Target, an AMP-binding enzyme C-terminal domain-containing protein from Streptomyces: MYPAEVEAALSTHPKVRQAAVLGLSDPAWGEQVAAVINATDPADPPTAAGLHDHLHTDLAPYKAPRHWYLADAIPANAMGKIQKFVLRRHQ

Starting binder, a 90-residue minibinder: SIKDVEVDIKKLSEKKNERLYEITITIIEEDRTLTKTVKVTVFDDDGLTATEVYVGDYLVLLLPINDDIFNVLIFDGNGEFLVEVPVQVN

This is the structural model for those sequences.
Amino acid sequence: MYPAEVEAALSTHPKVRQAAVLGLSDPAWGEQVAAVINATDPADPPTAAGLHDHLHTDLAPYKAPRHWYLADAIPANAMGKIQKFVLRRHQ
Amino acid sequence: SIKDVEVDIKKLSEKKNERLYEITITIIEEDRTLTKTVKVTVFDDDGLTATEVYVGDYLVLLLPINDDIFNVLIFDGNGEFLVEVPVQVN
Repeated sequence: MYPAEVEAALSTHPKVRQAAVLGLSDPAWGEQVAAVINATDPADPPTAAGLHDHLHTDLAPYKAPRHWYLADAIPANAMGKIQKFVLRRHQ
Repeated sequence: SIKDVEVDIKKLSEKKNERLYEITITIIEEDRTLTKTVKVTVFDDDGLTATEVYVGDYLVLLLPINDDIFNVLIFDGNGEFLVEVPVQVN
């Protein structure tokens, strides 16, 4: 899984303030790639389709998140802690 | 510090693109137990929204994975990430 690459690509989207990419457990499919998004403007959030299309130009399709979540209450330092947790699990 | 976390998730109703859940989050600390119950609506076609719940000073993020599973993330009052665990709907 390529969380830093995906996060960097998502961060160039004008509606994305910050993104954390992680693996979430699914009993049927194992770990699936997910993105937690902090929107630039909570009143005008990105759509999953728009984010997926944004990634399509820069990333191979298998790297793209399967699950998309908006989470506006998470402070910036907590978003960074999610990112570090994912990296530690894959090192 | 957290000694244990219990999450109970019950599906209350289901429509084609909409599921309603009742979620009870119990955080057990050494000297107290914190409990909160919320009702959460999940829309299949807009899967971008996570439910954010404060239980005391803890932030709890409820991430629906499928009809039967949420992933639960818990952060303390300083923003420290503490727990990530999948929880089965009952």

The site includes a target strand, H67 to A71, with backbone available for hydrogen bonding. Around it lie the target's nonpolar L24, V36, I74, I82 and F85, bordered by its charged D26, K81 and R88. Below, residues belong to the binder unless marked as the target's.

Every structure and outcome here is a prediction, with no binding measurements involved. Each variant is built from and compared with the incumbent, the best design so far.

## Variant 1

What does E52K+N71D+F75H do to the starting design?

Result: Predicted affinity falls sharply. Originally, E52 hydrogen-bonds to the backbone of target D72, A73 and I74, N71 to that of target S25, and F75 rests against target A78 and I82. Changes in charge and polarity could disturb all these contacts, but the variant cannot be placed reliably.

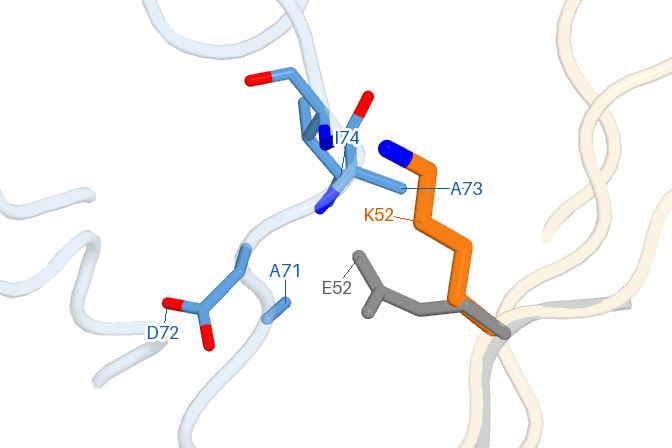
E52K overlaid on the incumbent's pose near target A71 to I74, with the old side chain gray, the new one orange and target residues blue. Each close-up shows one of several predicted models, with close polar atoms joined by dashes; some don't hold up in repeat predictions, and the text doesn't count them.

## Variant 2

How does L63Q fare alone?

Result: The modelled interaction gets much weaker. L63 lies against target L24 and Y69, and with glutamine no dependable binding arrangement emerges. A polar amide probably suits this nonpolar patch poorly.

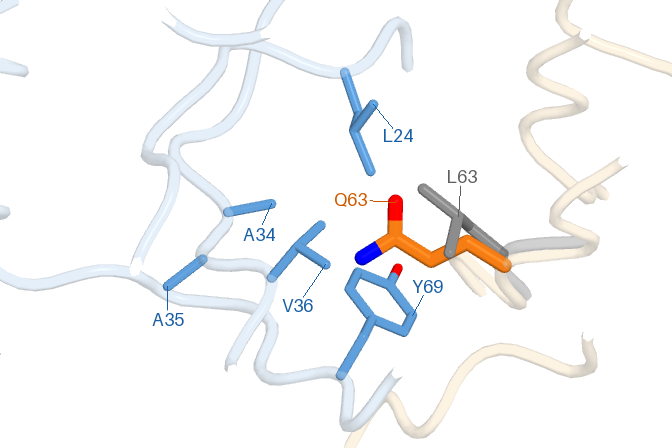
L63Q overlaid on the incumbent's pose near target L24, V36 and Y69.

## Variant 3

What follows from L48S+E52K+L63Q?

Result: The variant underperforms badly in silico. Its placement is uncertain, but serine offers little to replace the packing of L48 against target T47, A48, W68 and L70. L63Q alone could account for the loss.

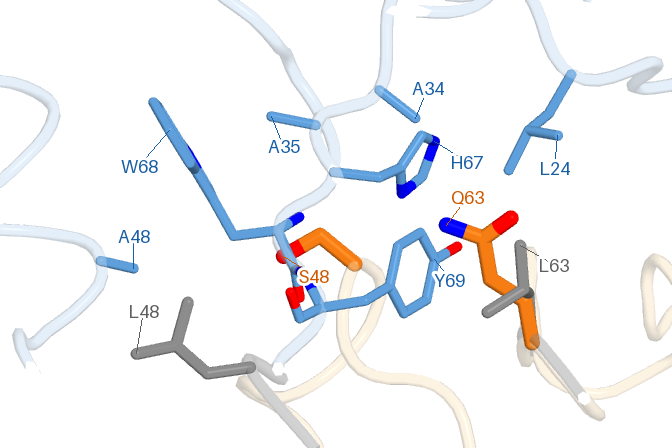
L48S+L63Q overlaid on the incumbent's pose near target L24, W68 and Y69.

## Variant 4

What is the effect of L48F?

Result: Predicted affinity is about unchanged, so the incumbent stays. The ring reaches target L51 and Y69, but this loop residue loses its backbone hydrogen bonds to target W68 and L70. The changes may cancel.

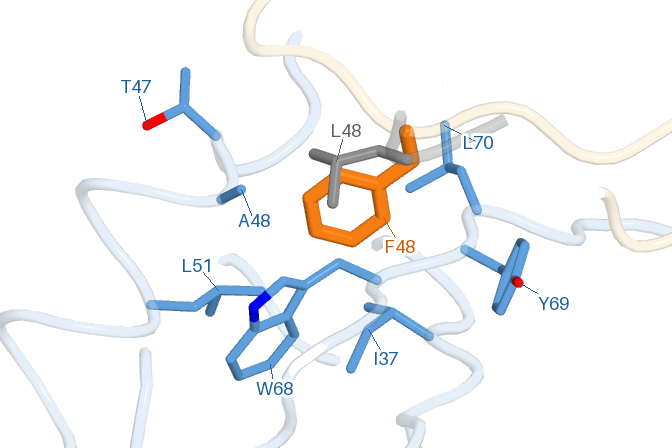
L48F beside target A48, L51 and W68 to L70.

## Variant 5

How does G47A+L73Y compare?

Result: It performs about equally in silico and is not kept. A47 settles against target W68 and L70, while Y73 meets target L22 and hydrogen-bonds to the backbone of target G23. Both positions previously made only glancing contact. Meanwhile, E52 loses bonds to target D72 and A73, possibly offsetting the gains.

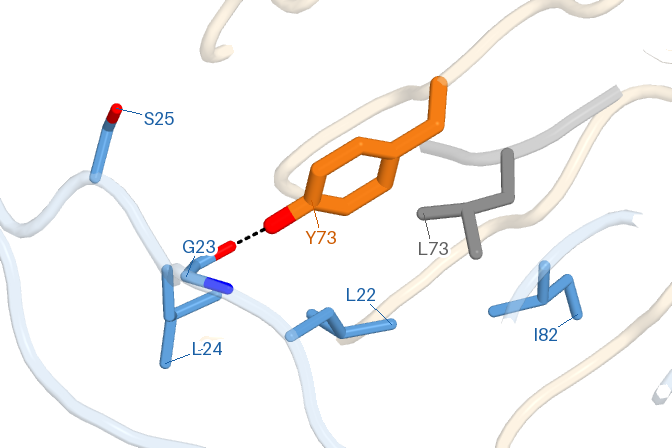
L73Y beside target L22, G23 and I82.

## Variant 6

What happens with E52Y+L59Q+L63V?

Result: A much weaker binder is expected. In the incumbent, L59 covers target I74, and L63 covers target L24 and Y69. Making one polar and the other shorter plausibly erodes this packing. With no trustworthy complex, tyrosine at 52 cannot be judged separately.

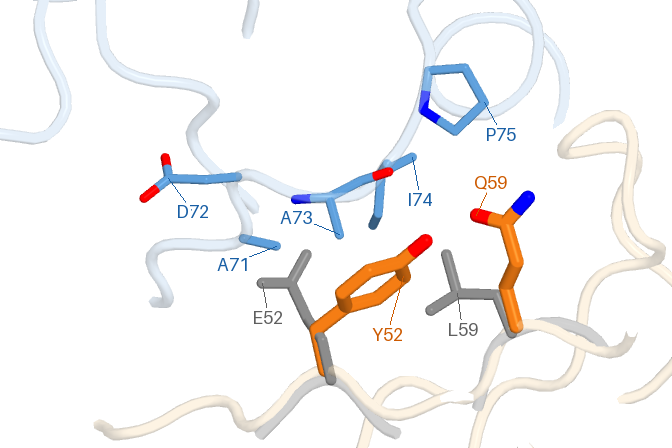
E52Y+L59Q overlaid on the incumbent's pose near target A71 to P75.

## Variant 7

Where does L48G+E52D+N66S lead?

Result: Predicted affinity falls. Glycine removes the side chain lying against target W68 and L70, and aspartate shortens the reach toward the backbone around target A73. N66 only grazes target D26, so it may matter less. The new contacts are uncertain.

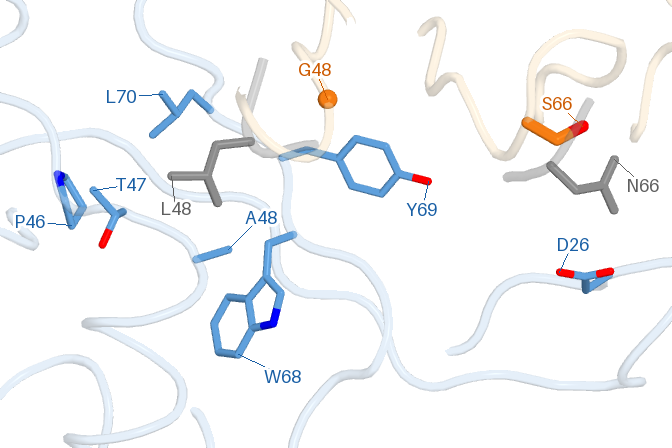
L48G+N66S with target D26, W68 and L70.

## Variant 8

What comes of E52K+Y54F+F75I?

Result: The modelled interaction weakens greatly, leaving no reliable placement. Y54 hardly meets target A73, so the charge reversal at 52 and the ring removed beside target A78 and I82 are likelier causes. E52K has accompanied large losses each time, though never alone.

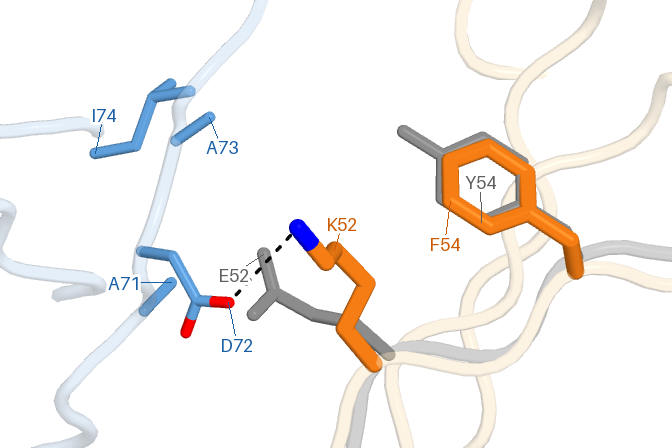
E52K+Y54F beside target A71 to I74.

## Variant 9

How does P64A+L73V perform?

Result: It underperforms in silico. P64 rests on target Y69 and hydrogen-bonds to it through the backbone, while L73 skims target L22 and I82. Proline may hold that backbone in position, but the variant's geometry is too uncertain to tell.

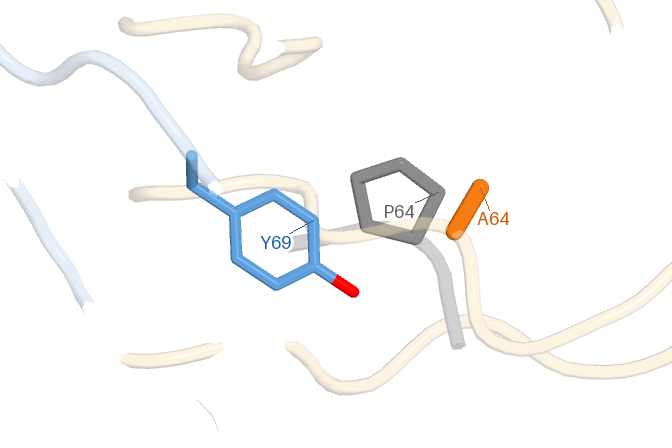
P64A beside target Y69.

## Variant 10

What does I65Y change?

Result: Predicted affinity rises, and this variant becomes the incumbent. Tyrosine keeps isoleucine's contacts with target L24 and D26, extends to target Q32 and H67, and hydrogen-bonds to target D26. A ring tipped with a hydroxyl seems well matched to this partly polar border.

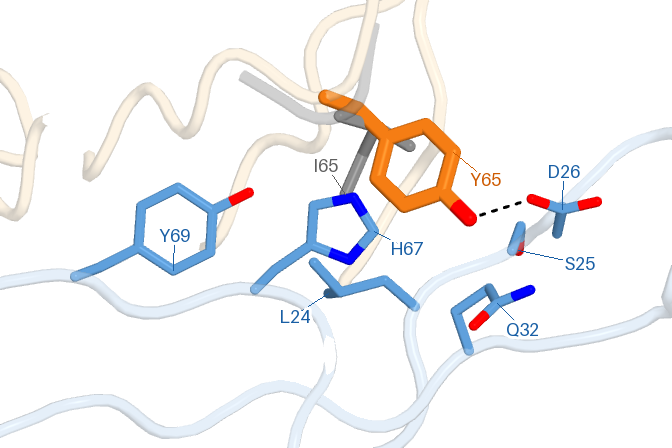
I65Y among target L24, D26, Q32 and H67.

## Variant 11

What is expected of E52I+I69P?

Result: It is expected to be a weaker binder. I52 trades glutamate's hydrogen bonds for contact with target I74, and P69 loses isoleucine's hold on target P27. The binder shifts, separating Y65 from target D26. Proline lacks a backbone NH and may distort its strand, so I52 need not be responsible.

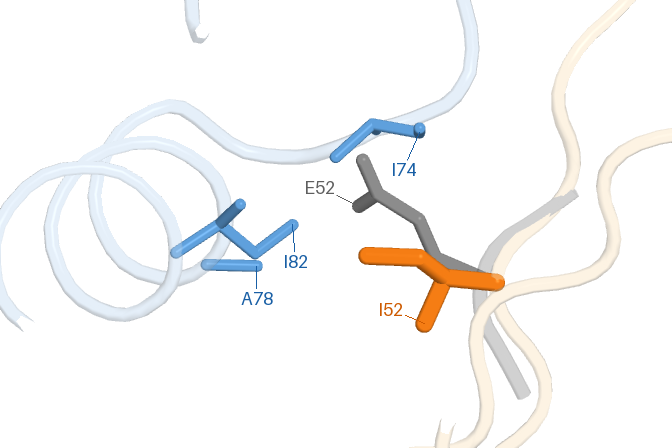
E52I near target I74, A78 and I82, with the old binder overlaid on the new pose.

## Variant 12

How does the design respond to A50W+Y54E+L63K?

Result: Predicted affinity drops steeply, and no convincing complex forms. A50 pairs its backbone with target L70, where tryptophan may be too bulky. K63 would bring charge to target L24 and Y69, a patch where glutamine already fared poorly.

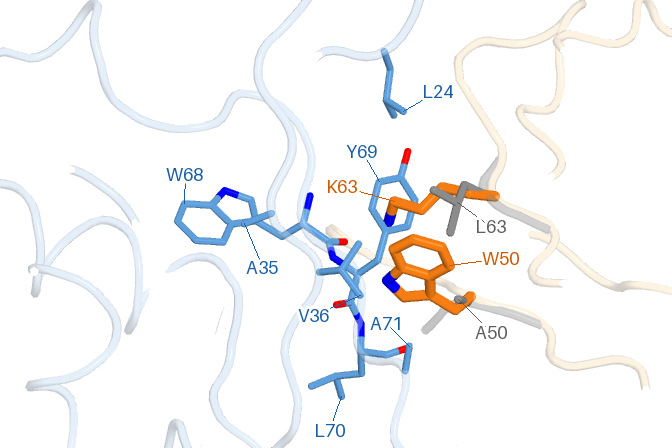
A50W+L63K overlaid on the incumbent's pose near target L24, Y69 and L70.

## Variant 13

What does L48K+E52F+E80D do?

Result: The modelled interaction gets stronger, and all three edits carry forward. As the binder shifts, F52 exchanges glutamate's hydrogen bonds for packing among target V36, I74, P75, A78 and I82. K48 keeps the backbone bond to target L70 and adds one to target W68. The salt bridge at position 80 moves from target K81 to target K84 and R88. Burying the ring is an attractive explanation, although no edit is isolated.

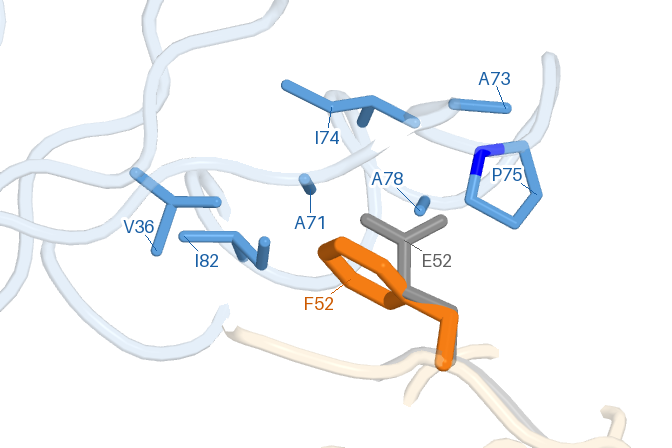
E52F near target V36, I74, P75 and I82, with the old binder overlaid on the new pose.

## Variant 14

How does T49V+L63Y+E84Q fare?

Result: The variant underperforms in silico. Y63 retains contact with target L24 and Y69 and bonds to the backbone of target S25, while position 49 stays marginal. However, Q84 gives up glutamate's hydrogen bonds to target S25 and its salt bridge to target R89, and K48 loses its bond to target W68. These losses may outweigh the gain.

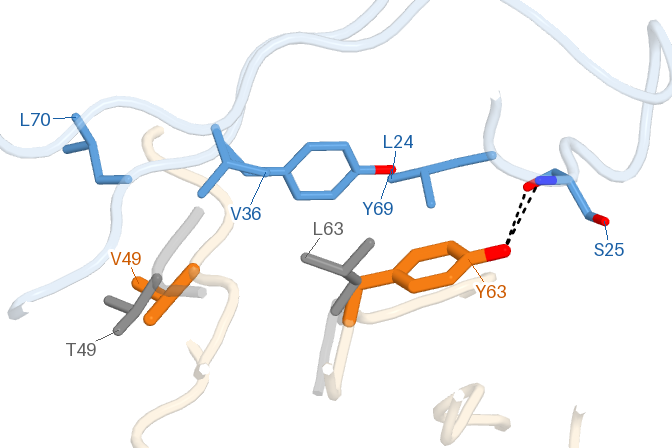
T49V+L63Y beside target L24, S25, Y69 and L70.

## Variant 15

What follows from D4E?

Result: Predicted affinity holds about level, and the edit is not retained. Neither acid at this position in the first strand touches the target steadily, so the extra length probably matters little.

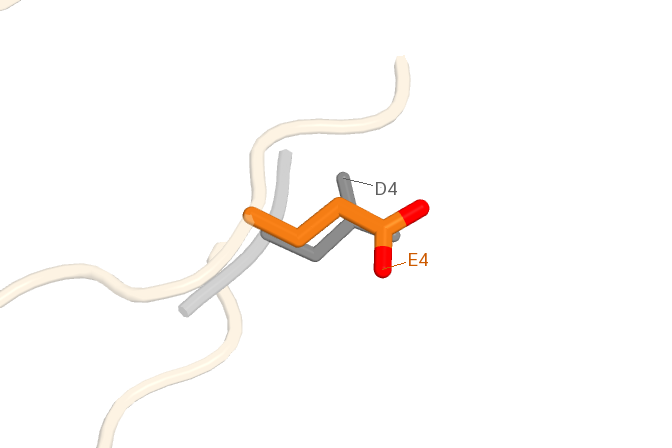
D4E, with no target residue near enough to draw.

## Variant 16

What happens with G47I+G79D?

Result: It outperforms the incumbent in silico and replaces it. Where glycine merely brushed target W68, I47 spreads across target T47, A48, W68, Y69 and L70. D79 makes no lasting contact, but nearby G77 gains a backbone bond to target R88, while E84 loses its bonds to target S25. The added packing is the likelier cause, though D79 could help indirectly.

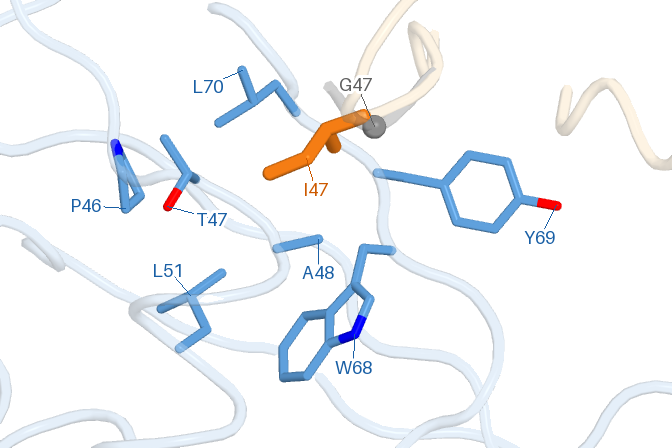
G47I against target T47, A48 and W68 to L70.

## Variant 17

What is the effect of L59Q alone?

Result: The modelled interaction gets weaker. L59 now lies against target A78 and K81, and glutamine exchanges that packing for a hydrogen bond to target N77. L73 and F75 also lose contact with target F85. The polar bond apparently cannot repay the lost nonpolar contact.

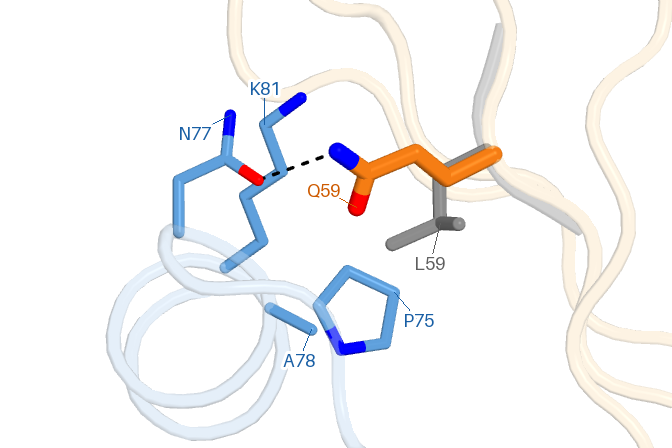
L59Q beside target N77, A78 and K81.

## Variant 18

How does F75H+D80R compare?

Result: Predicted affinity falls. F75 spans target K81, I82 and F85, whereas histidine keeps only the first. R80 still touches target F85 but forfeits the salt bridge to target R88. Both reduced packing and like-charge repulsion may contribute.

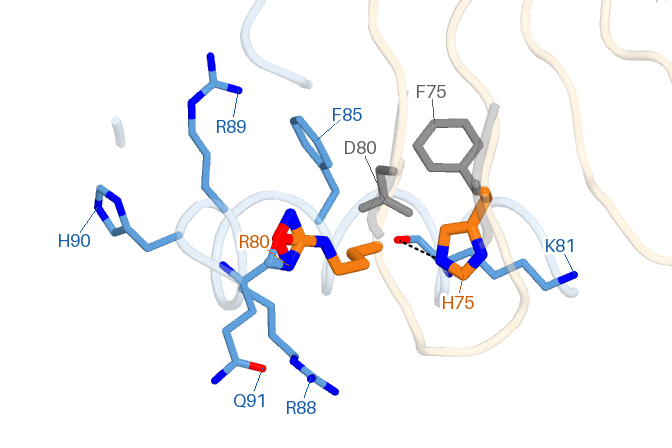
F75H+D80R near target K81, F85 and R88, with the old binder overlaid on the new pose.

## What the target wants

The best design is variant 16, carrying G47I+L48K+E52F+I65Y+G79D+E80D. Its interface is modelled with confidence, and it is expected to be a much stronger binder than the start.

Final sequence: SIKDVEVDIKKLSEKKNERLYEITITIIEEDRTLTKTVKVTVFDDDIKTATFVYVGDYLVLLLPYNDDIFNVLIFDGNDDFLVEVPVQVN

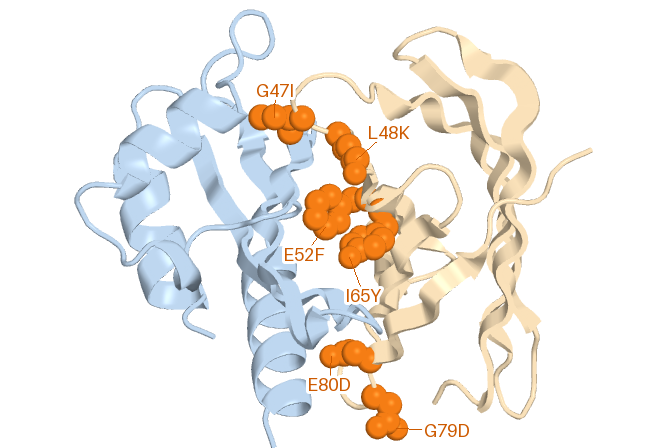
The final complex, with the target pale blue, the binder pale orange and side chains that differ from the start as orange spheres.

The predictions favor a loop that pairs its backbone with target W68 and L70 through positions 48 and 50, with isoleucine at 47 packing alongside. On the binder's strands, they favor leucines at 59 and 63 and phenylalanines at 52 and 75, covering the nonpolar surface around target L24, I74, A78 and F85. At the borders, they favor tyrosine at 65, bonding to target D26 and Q32, and an acid at 80, facing target R88.

The clearest things to avoid are glutamines at 59 and 63, since each lowers predicted affinity alone. Combined edits also argue, less firmly, against lysine at 52 or 63, bulk at 50, proline at 69, histidine at 75 and arginine at 80.